# Tuning a nanobody against an ASCH domain-containing protein

A phenylalanine sits in a loop of the target, between a glycine and a lysine, offering a binder an aromatic ring amid polar backbone groups. The target is an ASCH domain-containing protein from Gammaproteobacteria, and the binder is a nanobody of 114 residues.

Target sequence: MKALSIRQPWAWLIVNGFKGVENRSWHTKYRGPILVHAAKGLTRREYDEAYRFVEGIDPLLAGMIPSFEVILRGGIVGFTHIINSVDQATADPWFVGPKGFILSTSGVLPFTPLKGRLSFFETGLGLSPRNKSFVLVPEEEL

Starting nanobody: DVQLQESGGGLVQAGGSLRLSCAASGSISSLRMRGWWRQAPGKEREFVARIFSDGFTVLADSVKGRFTISIDSAENTLALQMNRLKPEDTAVYYCFAYGSRLYWGQGTQVTVSS

Here is the predicted structure of the unmutated complex.
């Protein structure tokens, strides 16, 4: 399954259904499911700046974000679906551009450590239904 | 802007059912996702269920098989059908919407007695 590496806390916001746009400098023709990889890199300054940005949108939501010390990084944290790639989404509070992937249907997955790569990358993992939920398994088990 | 109003909370015995409603008004055509979160006393808000504009739904593991989320498109009303209620489901239930902004309802109390 394809994954996309996204820095925290943005990955947390996406998999929890609060953020439906991923800002990028490039377009994609890909439509469909992706795994959300939480990038390993994050400084406290970057986290604090992101916290303030979220606070300007919704102070209650900002307070729900895991702290810098505990937020999960360097692995798969969930899934989402790319439904469009756009130059403008000025009606969306999360769009800053210059391009945006429009996201739908997102969910949290148990944390699975994995090294990230640039752009979309194949993980060798897939989603298996289990008790009306999903778990990550090697693709050969599907 | 969008306004959200919850209704349908109350007291119910364990094993019983309740149906929560969230009426949405205003600029609702821009909404991409609506859902329910809940908060028990002394705990953080917890995800319950969400529905996307394409009709796809996601439920928390703790409520799968018991709760159903839906939208009545004629009345623009989000519903949460809660069956086989347990004391652990006792919480304030908040309607949530994502569109041009993030929107939260005022909350409605659900109390499940043993």
């Amino acid at each position: 399954m394809k994954a996309l590496s996204i820095r925290q806390p943005w990955a947390w916001l996406i998999v929890n259904g609060f953020k439906g746009v991923e800002n990028r400098s490039w377009h994609t023709k890909y439509r469909g499911p992706i795994l959300v990889h939480a990038a390993k890199g994050l400084t406290r300054r970057e986290y604090d700046e992101a916290y303030r940005f979220v606070e300007g949108i919704d102070p209650l939501l900002a307070g729900m974000i895991p702290s810098f010390e505990v937020i999960l990084r360097g692995g798969i944290v969930g899934f989402t679906h790319i439904i469009n790639s756009v130059d403008q989404a000025t009606a969306d509070p999360w769009f800053v551009g210059p391009k945006g992937f429009i996201l739908s249907t997102s969910g949290v997955l148990p944390f699975t450590p994995l090294k990230g790569r640039l752009s979309f990358f194949e993980t060798g993992l897939g989603l298996s239904p289990r008790n009306k939920s999903f778990v990550l398994v090697p693709e050969e088990e599907l | 802007d969008v306004q959200l109003q919850e209704s349908g909370g109350g007291l119910v015995q364990a094993g019983g059912s309740l149906r929560l409603s969230c009426a949405a008004s205003g600029s609702i055509s821009s909404l991409r996702m609506r859902g329910w979160w809940r908060q028990a006393p002394g705990k953080e808000r917890e995800f319950v269920a969400r529905i996307f504009s394409d009709g796809f739904t996601v439920l928390a593991d703790s409520v799968k098989g018991r709760f159903t989320i839906s939208i009545d498109s004629a009345e623009n009303t989000l519903a949460l059908q809660m069956n086989r209620l347990k004391p652990e489901d006792t919480a304030v239930y908040y309607c949530f919407a994502y569109g041009s902004r993030l929107y939260w309802g005022q909350g409605t109390q659900v109390t499940v007695s043993s």

All structures here are computed, and each change in binding reflects a model's assessment of the interface, not a measurement. Numbering runs sequentially along each chain and follows no antibody scheme.

That phenylalanine is target F18, and the binder's W37, F96 and W104 pack against it. On the same loop, binder M33 meets target G17, while binder R32 and Y98 reach target G20. The binder's CDR2 lies along target S104 to S106. Each mutant is made from the running best, initially the starting nanobody, and compared with it.

## Y98W and S100K

On the matter of Y98W with S100K, predicted binding suffers greatly. In CDR3, Y98 packs on target K19, G20 and W94, and hydrogen-bonds to D92 and the G20 backbone. S100 only grazes target A91 and P93. Tryptophan is bulkier than tyrosine and lacks its hydroxyl, while lysine adds length and charge. The mutant has no reliable pose, and either mutation could be responsible.

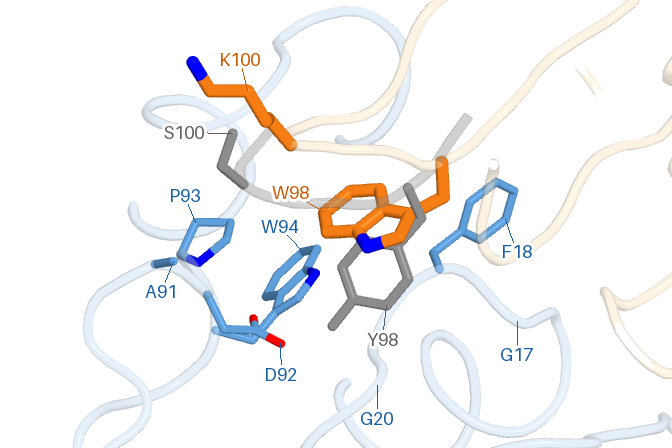
Y98W and S100K near target G20, D92, P93 and W94, with old side chains in gray, new ones in orange and target residues in blue. Only one of the repeated predictions is pictured each time, with dashes for its possible hydrogen bonds; the discussion ignores those that don't recur across predictions.

## Y98M and L102Y

The Y98M/L102Y variant is predicted to be a far weaker binder than the running best. Methionine keeps some hydrophobic bulk at 98 but has neither ring nor hydroxyl. Further along CDR3, tyrosine replaces a leucine that rests on target I57 and D58. The model cannot place this mutant with confidence, so any new contacts are unknown.

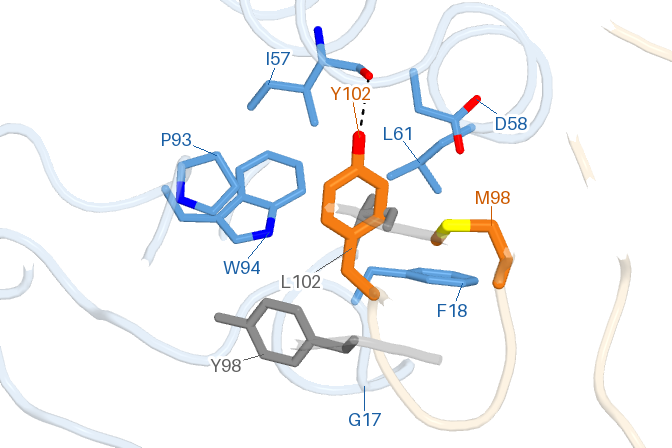
Y98M and L102Y with target F18, I57, D58 and W94.

## G99Y

Binding-wise, the G99Y variant is severely impaired in the prediction, and its pose is uncertain. G99 in CDR3 merely brushes target A91 and P93, so lost contacts hardly explain this. Glycine allows backbone shapes that other residues resist, and the loop may need one of them.

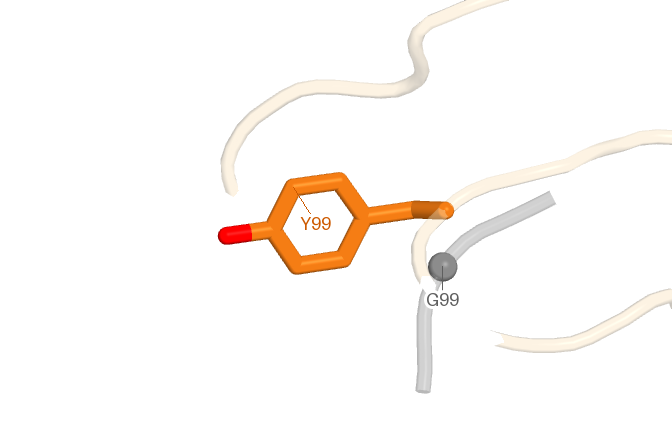
G99Y, with no target residue close enough to be drawn.

## D54Y and Y98H

D54Y with Y98H renders the binder much less potent in the model, with no dependable pose. D54 in CDR2 has only a glancing contact with target T105, and tyrosine swaps its charge for a large ring. Histidine at 98 is aromatic but shorter than tyrosine, so it may fail to span target G20 and D92. The pairing leaves that inference open.

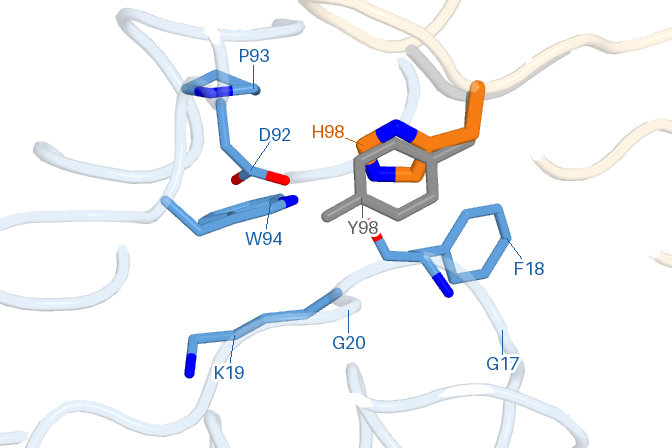
Y98H, laid onto the earlier design's pose, with target K19, G20, D92 and W94.

## R50L and F52T

For R50L with F52T, computed binding suffers badly and no clear pose emerges. Both mutations fall in CDR2. R50 hydrogen-bonds to the backbone of target N16 and S106, which a leucine side chain cannot do. F52 covers target S104 and T105, where threonine offers much less surface.

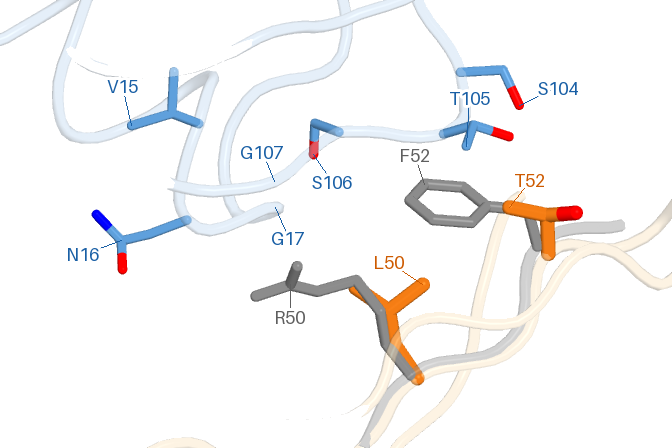
R50L and F52T, laid onto the earlier design's pose, with target N16, S104, T105 and S106.

## G99N

The G99N variant is expected to bind far more weakly than the running best, and it too lacks a trustworthy pose. Asparagine is smaller and more polar than tyrosine, yet fares similarly. This suggests that the CDR3 turn needs glycine's flexibility or has no room for these side chains.

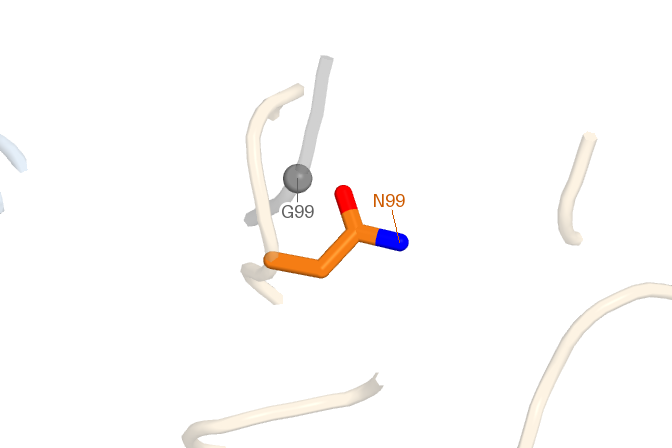
G99N, with no target residue near enough to appear.

## M33H

In predicted binding, the M33H variant is improved. M33 in CDR1 simply packs on target G17. Histidine keeps that packing and adds a hydrogen bond to the G17 backbone. Glycine leaves its backbone accessible, so a polar ring plausibly suits it better than methionine does. The gain comes even though R50 stops packing on target N16 and L102 leaves target I57. M33H is carried forward into the running best.

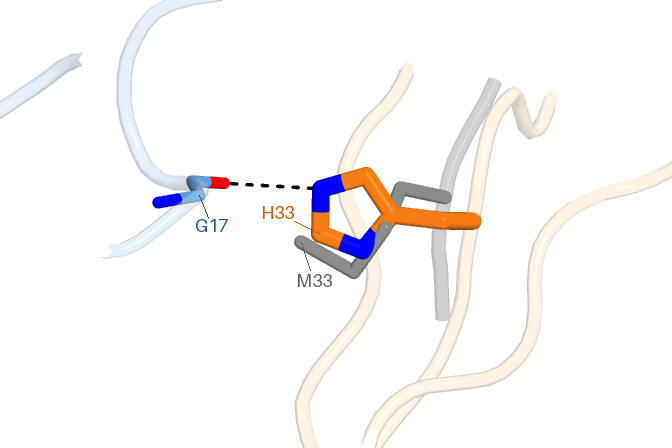
M33H beside target G17.

## R32H and L102S

R32H with L102S is predicted to make the binder far less potent. In the running best, R32 of CDR1 packs on target G20, hydrogen-bonds to the backbone of G20 and L103, and forms a salt bridge with D92. Histidine is shorter and mostly neutral, while serine at 102 trims the side chain resting on target D58. No convincing pose remains to separate their effects.

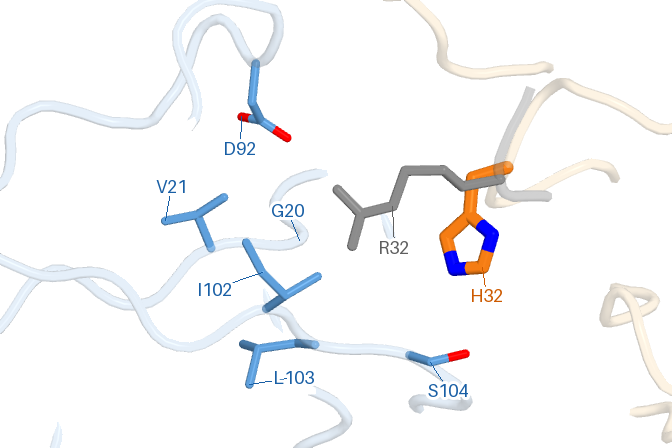
R32H, laid onto the earlier design's pose, with target G20, D92 and L103.

## F56L and S100A

With F56L and S100A, modelled binding suffers. F56 in CDR2 packs on target T105, whereas leucine loses that contact and only skims target F134. A100 brushes target A91 and P93 just as serine does, and R32 no longer packs on target G20. The missing ring is the likelier cause, though neither mutation is tested alone.

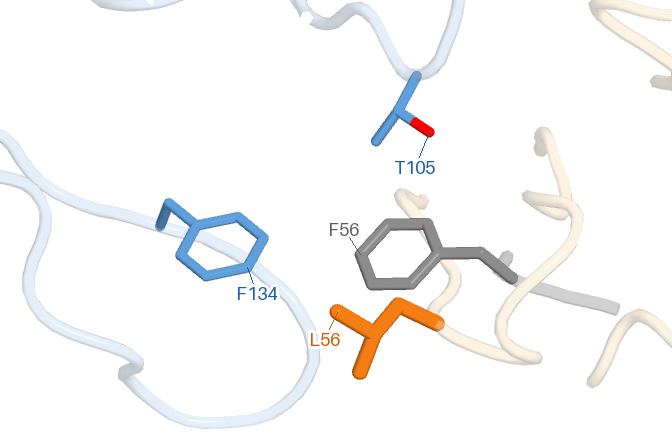
F56L with target T105 and F134.

## R32T

The R32T variant is computed to be a much weaker binder than the running best, with no settled pose. This mutant isolates position 32. Threonine can hydrogen-bond, but it is uncharged and probably too short to link target G20, L103 and D92 as arginine does.

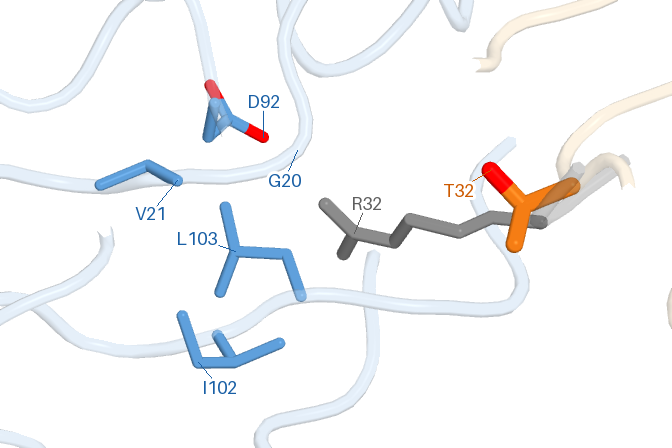
R32T, laid onto the earlier design's pose, with target G20, D92 and L103.

## R32E

As for binding, the R32E variant is predicted to be heavily impaired, and its placement is unresolved. Glutamate restores some length but reverses the charge. It cannot donate hydrogen bonds to backbone carbonyls, and it would be expected to repel target D92.

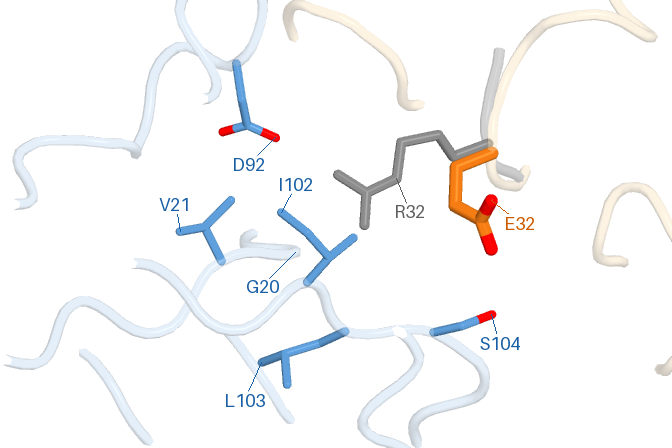
R32E, laid onto the earlier design's pose, with target G20, D92 and L103.

## F52R and F96R

F52R with F96R leaves the binder far less potent by prediction. F52 lies on target S104 and T105, and F96 in CDR3 packs on target F18. Both rings give way to flexible, charged side chains, and burying a charge against F18 could be costly. Without a credible pose, the cause stays uncertain.

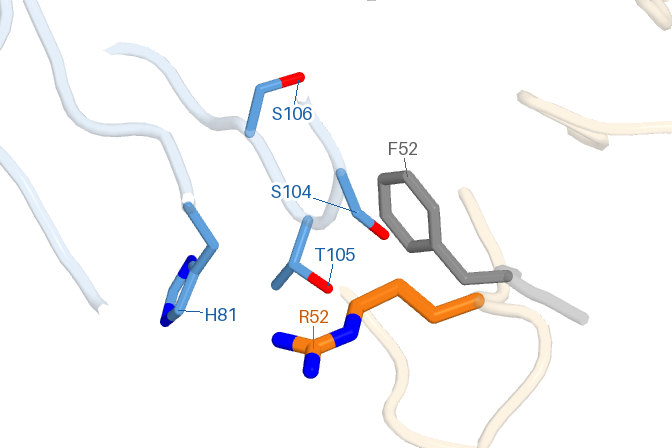
F52R, laid onto the earlier design's pose, with target S104, T105 and S106.

## R50I and Y98S

When R50I joins Y98S, predicted binding drops steeply and the model finds no firm pose. Isoleucine cannot make R50's hydrogen bonds to target N16 and S106. Serine keeps a hydroxyl at 98, but probably too far from target D92. It also lacks the ring, which in the running best packs on target F18 as well as K19, G20 and W94.

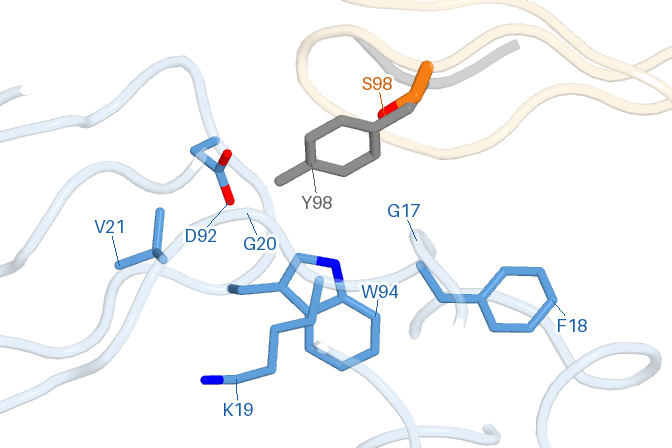
Y98S, laid onto the earlier design's pose, with target F18, G20, D92 and W94.

## R32L and F52S

The R32L/F52S variant is modelled as a weaker binder than the running best. L32 gives up arginine's hydrogen bonds and salt bridge and packs on target S104 instead. S52 holds on to target T105 but loses S104.

The neighbours adjust. H33 loses its hydrogen bond to target G17 and gains packing on T105, while R50 gains a hydrogen bond to the target V15 backbone and packs on N16 again. This rearrangement may explain why the loss is milder than in the other R32 mutants.

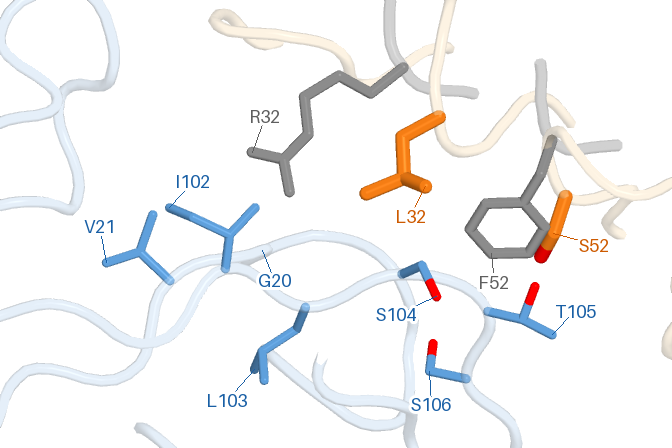
R32L and F52S with target G20, L103, S104 and T105.

## I28V and D54N

Binding-wise, the I28V/D54N variant is predicted to be improved. Position 28 in CDR1 has no steady target contact as either isoleucine or valine. D54 has none in the running best, and N54 only just reaches target T105. These contacts do not explain the gain. Removing a charge or subtly reshaping a loop might help, but neither mutation can take the credit alone. Both are carried forward.

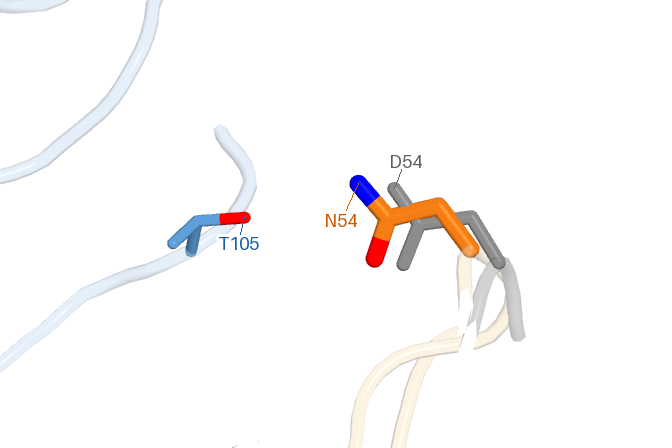
D54N near target T105.

## R32F

R32F renders the binder much less potent in the calculation, with no well-defined pose. Phenylalanine supplies bulk but no charge or hydrogen-bond donor for target D92, G20 and L103. Since shorter, acidic and aromatic replacements all lose ground, arginine's combination of reach and positive charge appears to be what suits this spot.

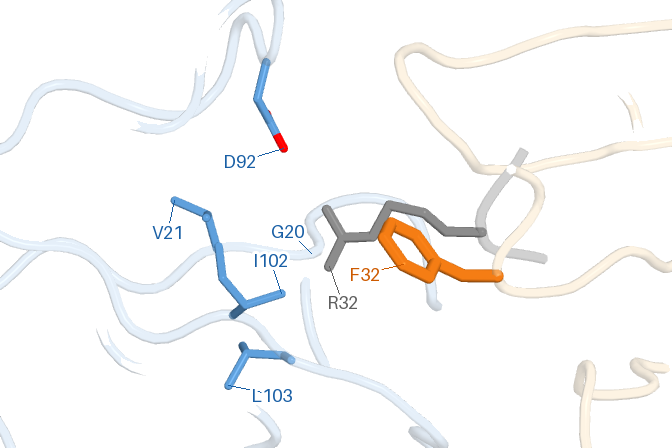
R32F with target G20, D92 and L103.

## F52E and Y98M

On the matter of F52E with Y98M, expected binding suffers greatly. E52 packs on target T105 and gains a hydrogen bond to its backbone, but loses the packing on S104 and S106 that F52 has in the running best. M98 only grazes target G17, F18 and W94, and tyrosine's hydrogen bonds are gone.

L102 picks up packing on target F18, but R32 loses its contacts with target G20 and L103. Y98 may help hold R32 in place, although F52E could also cause the shift.

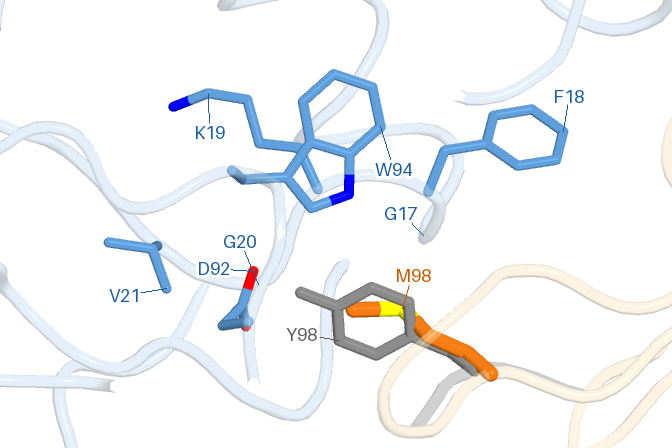
Y98M with target G17, F18, G20, D92 and W94.

## The resulting design

The best design overall carries I28V, M33H and D54N. It is predicted to bind far better than the starting nanobody, and its modelled interface is confident.

Final sequence: DVQLQESGGGLVQAGGSLRLSCAASGSVSSLRHRGWWRQAPGKEREFVARIFSNGFTVLADSVKGRFTISIDSAENTLALQMNRLKPEDTAVYYCFAYGSRLYWGQGTQVTVSS

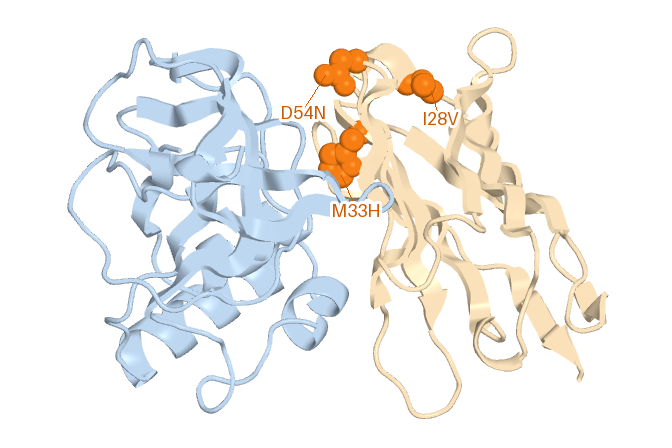
The final complex, with the target in pale blue, the binder in pale orange and the side chains that differ from the start as orange spheres.

## What this target wants from a binder

The predictions favor polar partners for the target's exposed backbone. Binder R32 links target G20 and L103 to the acidic D92, and H33 hydrogen-bonds to target G17. Y98 pairs a ring against target F18, K19 and W94 with hydrogen bonds to G20 and D92. R50 reaches the backbone of target N16 and S106. The evidence is cleanest at 32 and 33, since 50 and 98 change only in pairs.

The favored designs also keep aromatic cover, with binder W37, F96 and W104 around target F18, and binder F52 and F56 over target T105. In the framework, W104 hydrogen-bonds to target D58 and K64 to target S133, though these positions are untested. V28 with N54 is favored at the periphery, for reasons that remain unclear.

The predictions argue against replacing R32, against trading interface rings for small or charged side chains, and against adding a side chain at G99, even though that glycine hardly meets the target.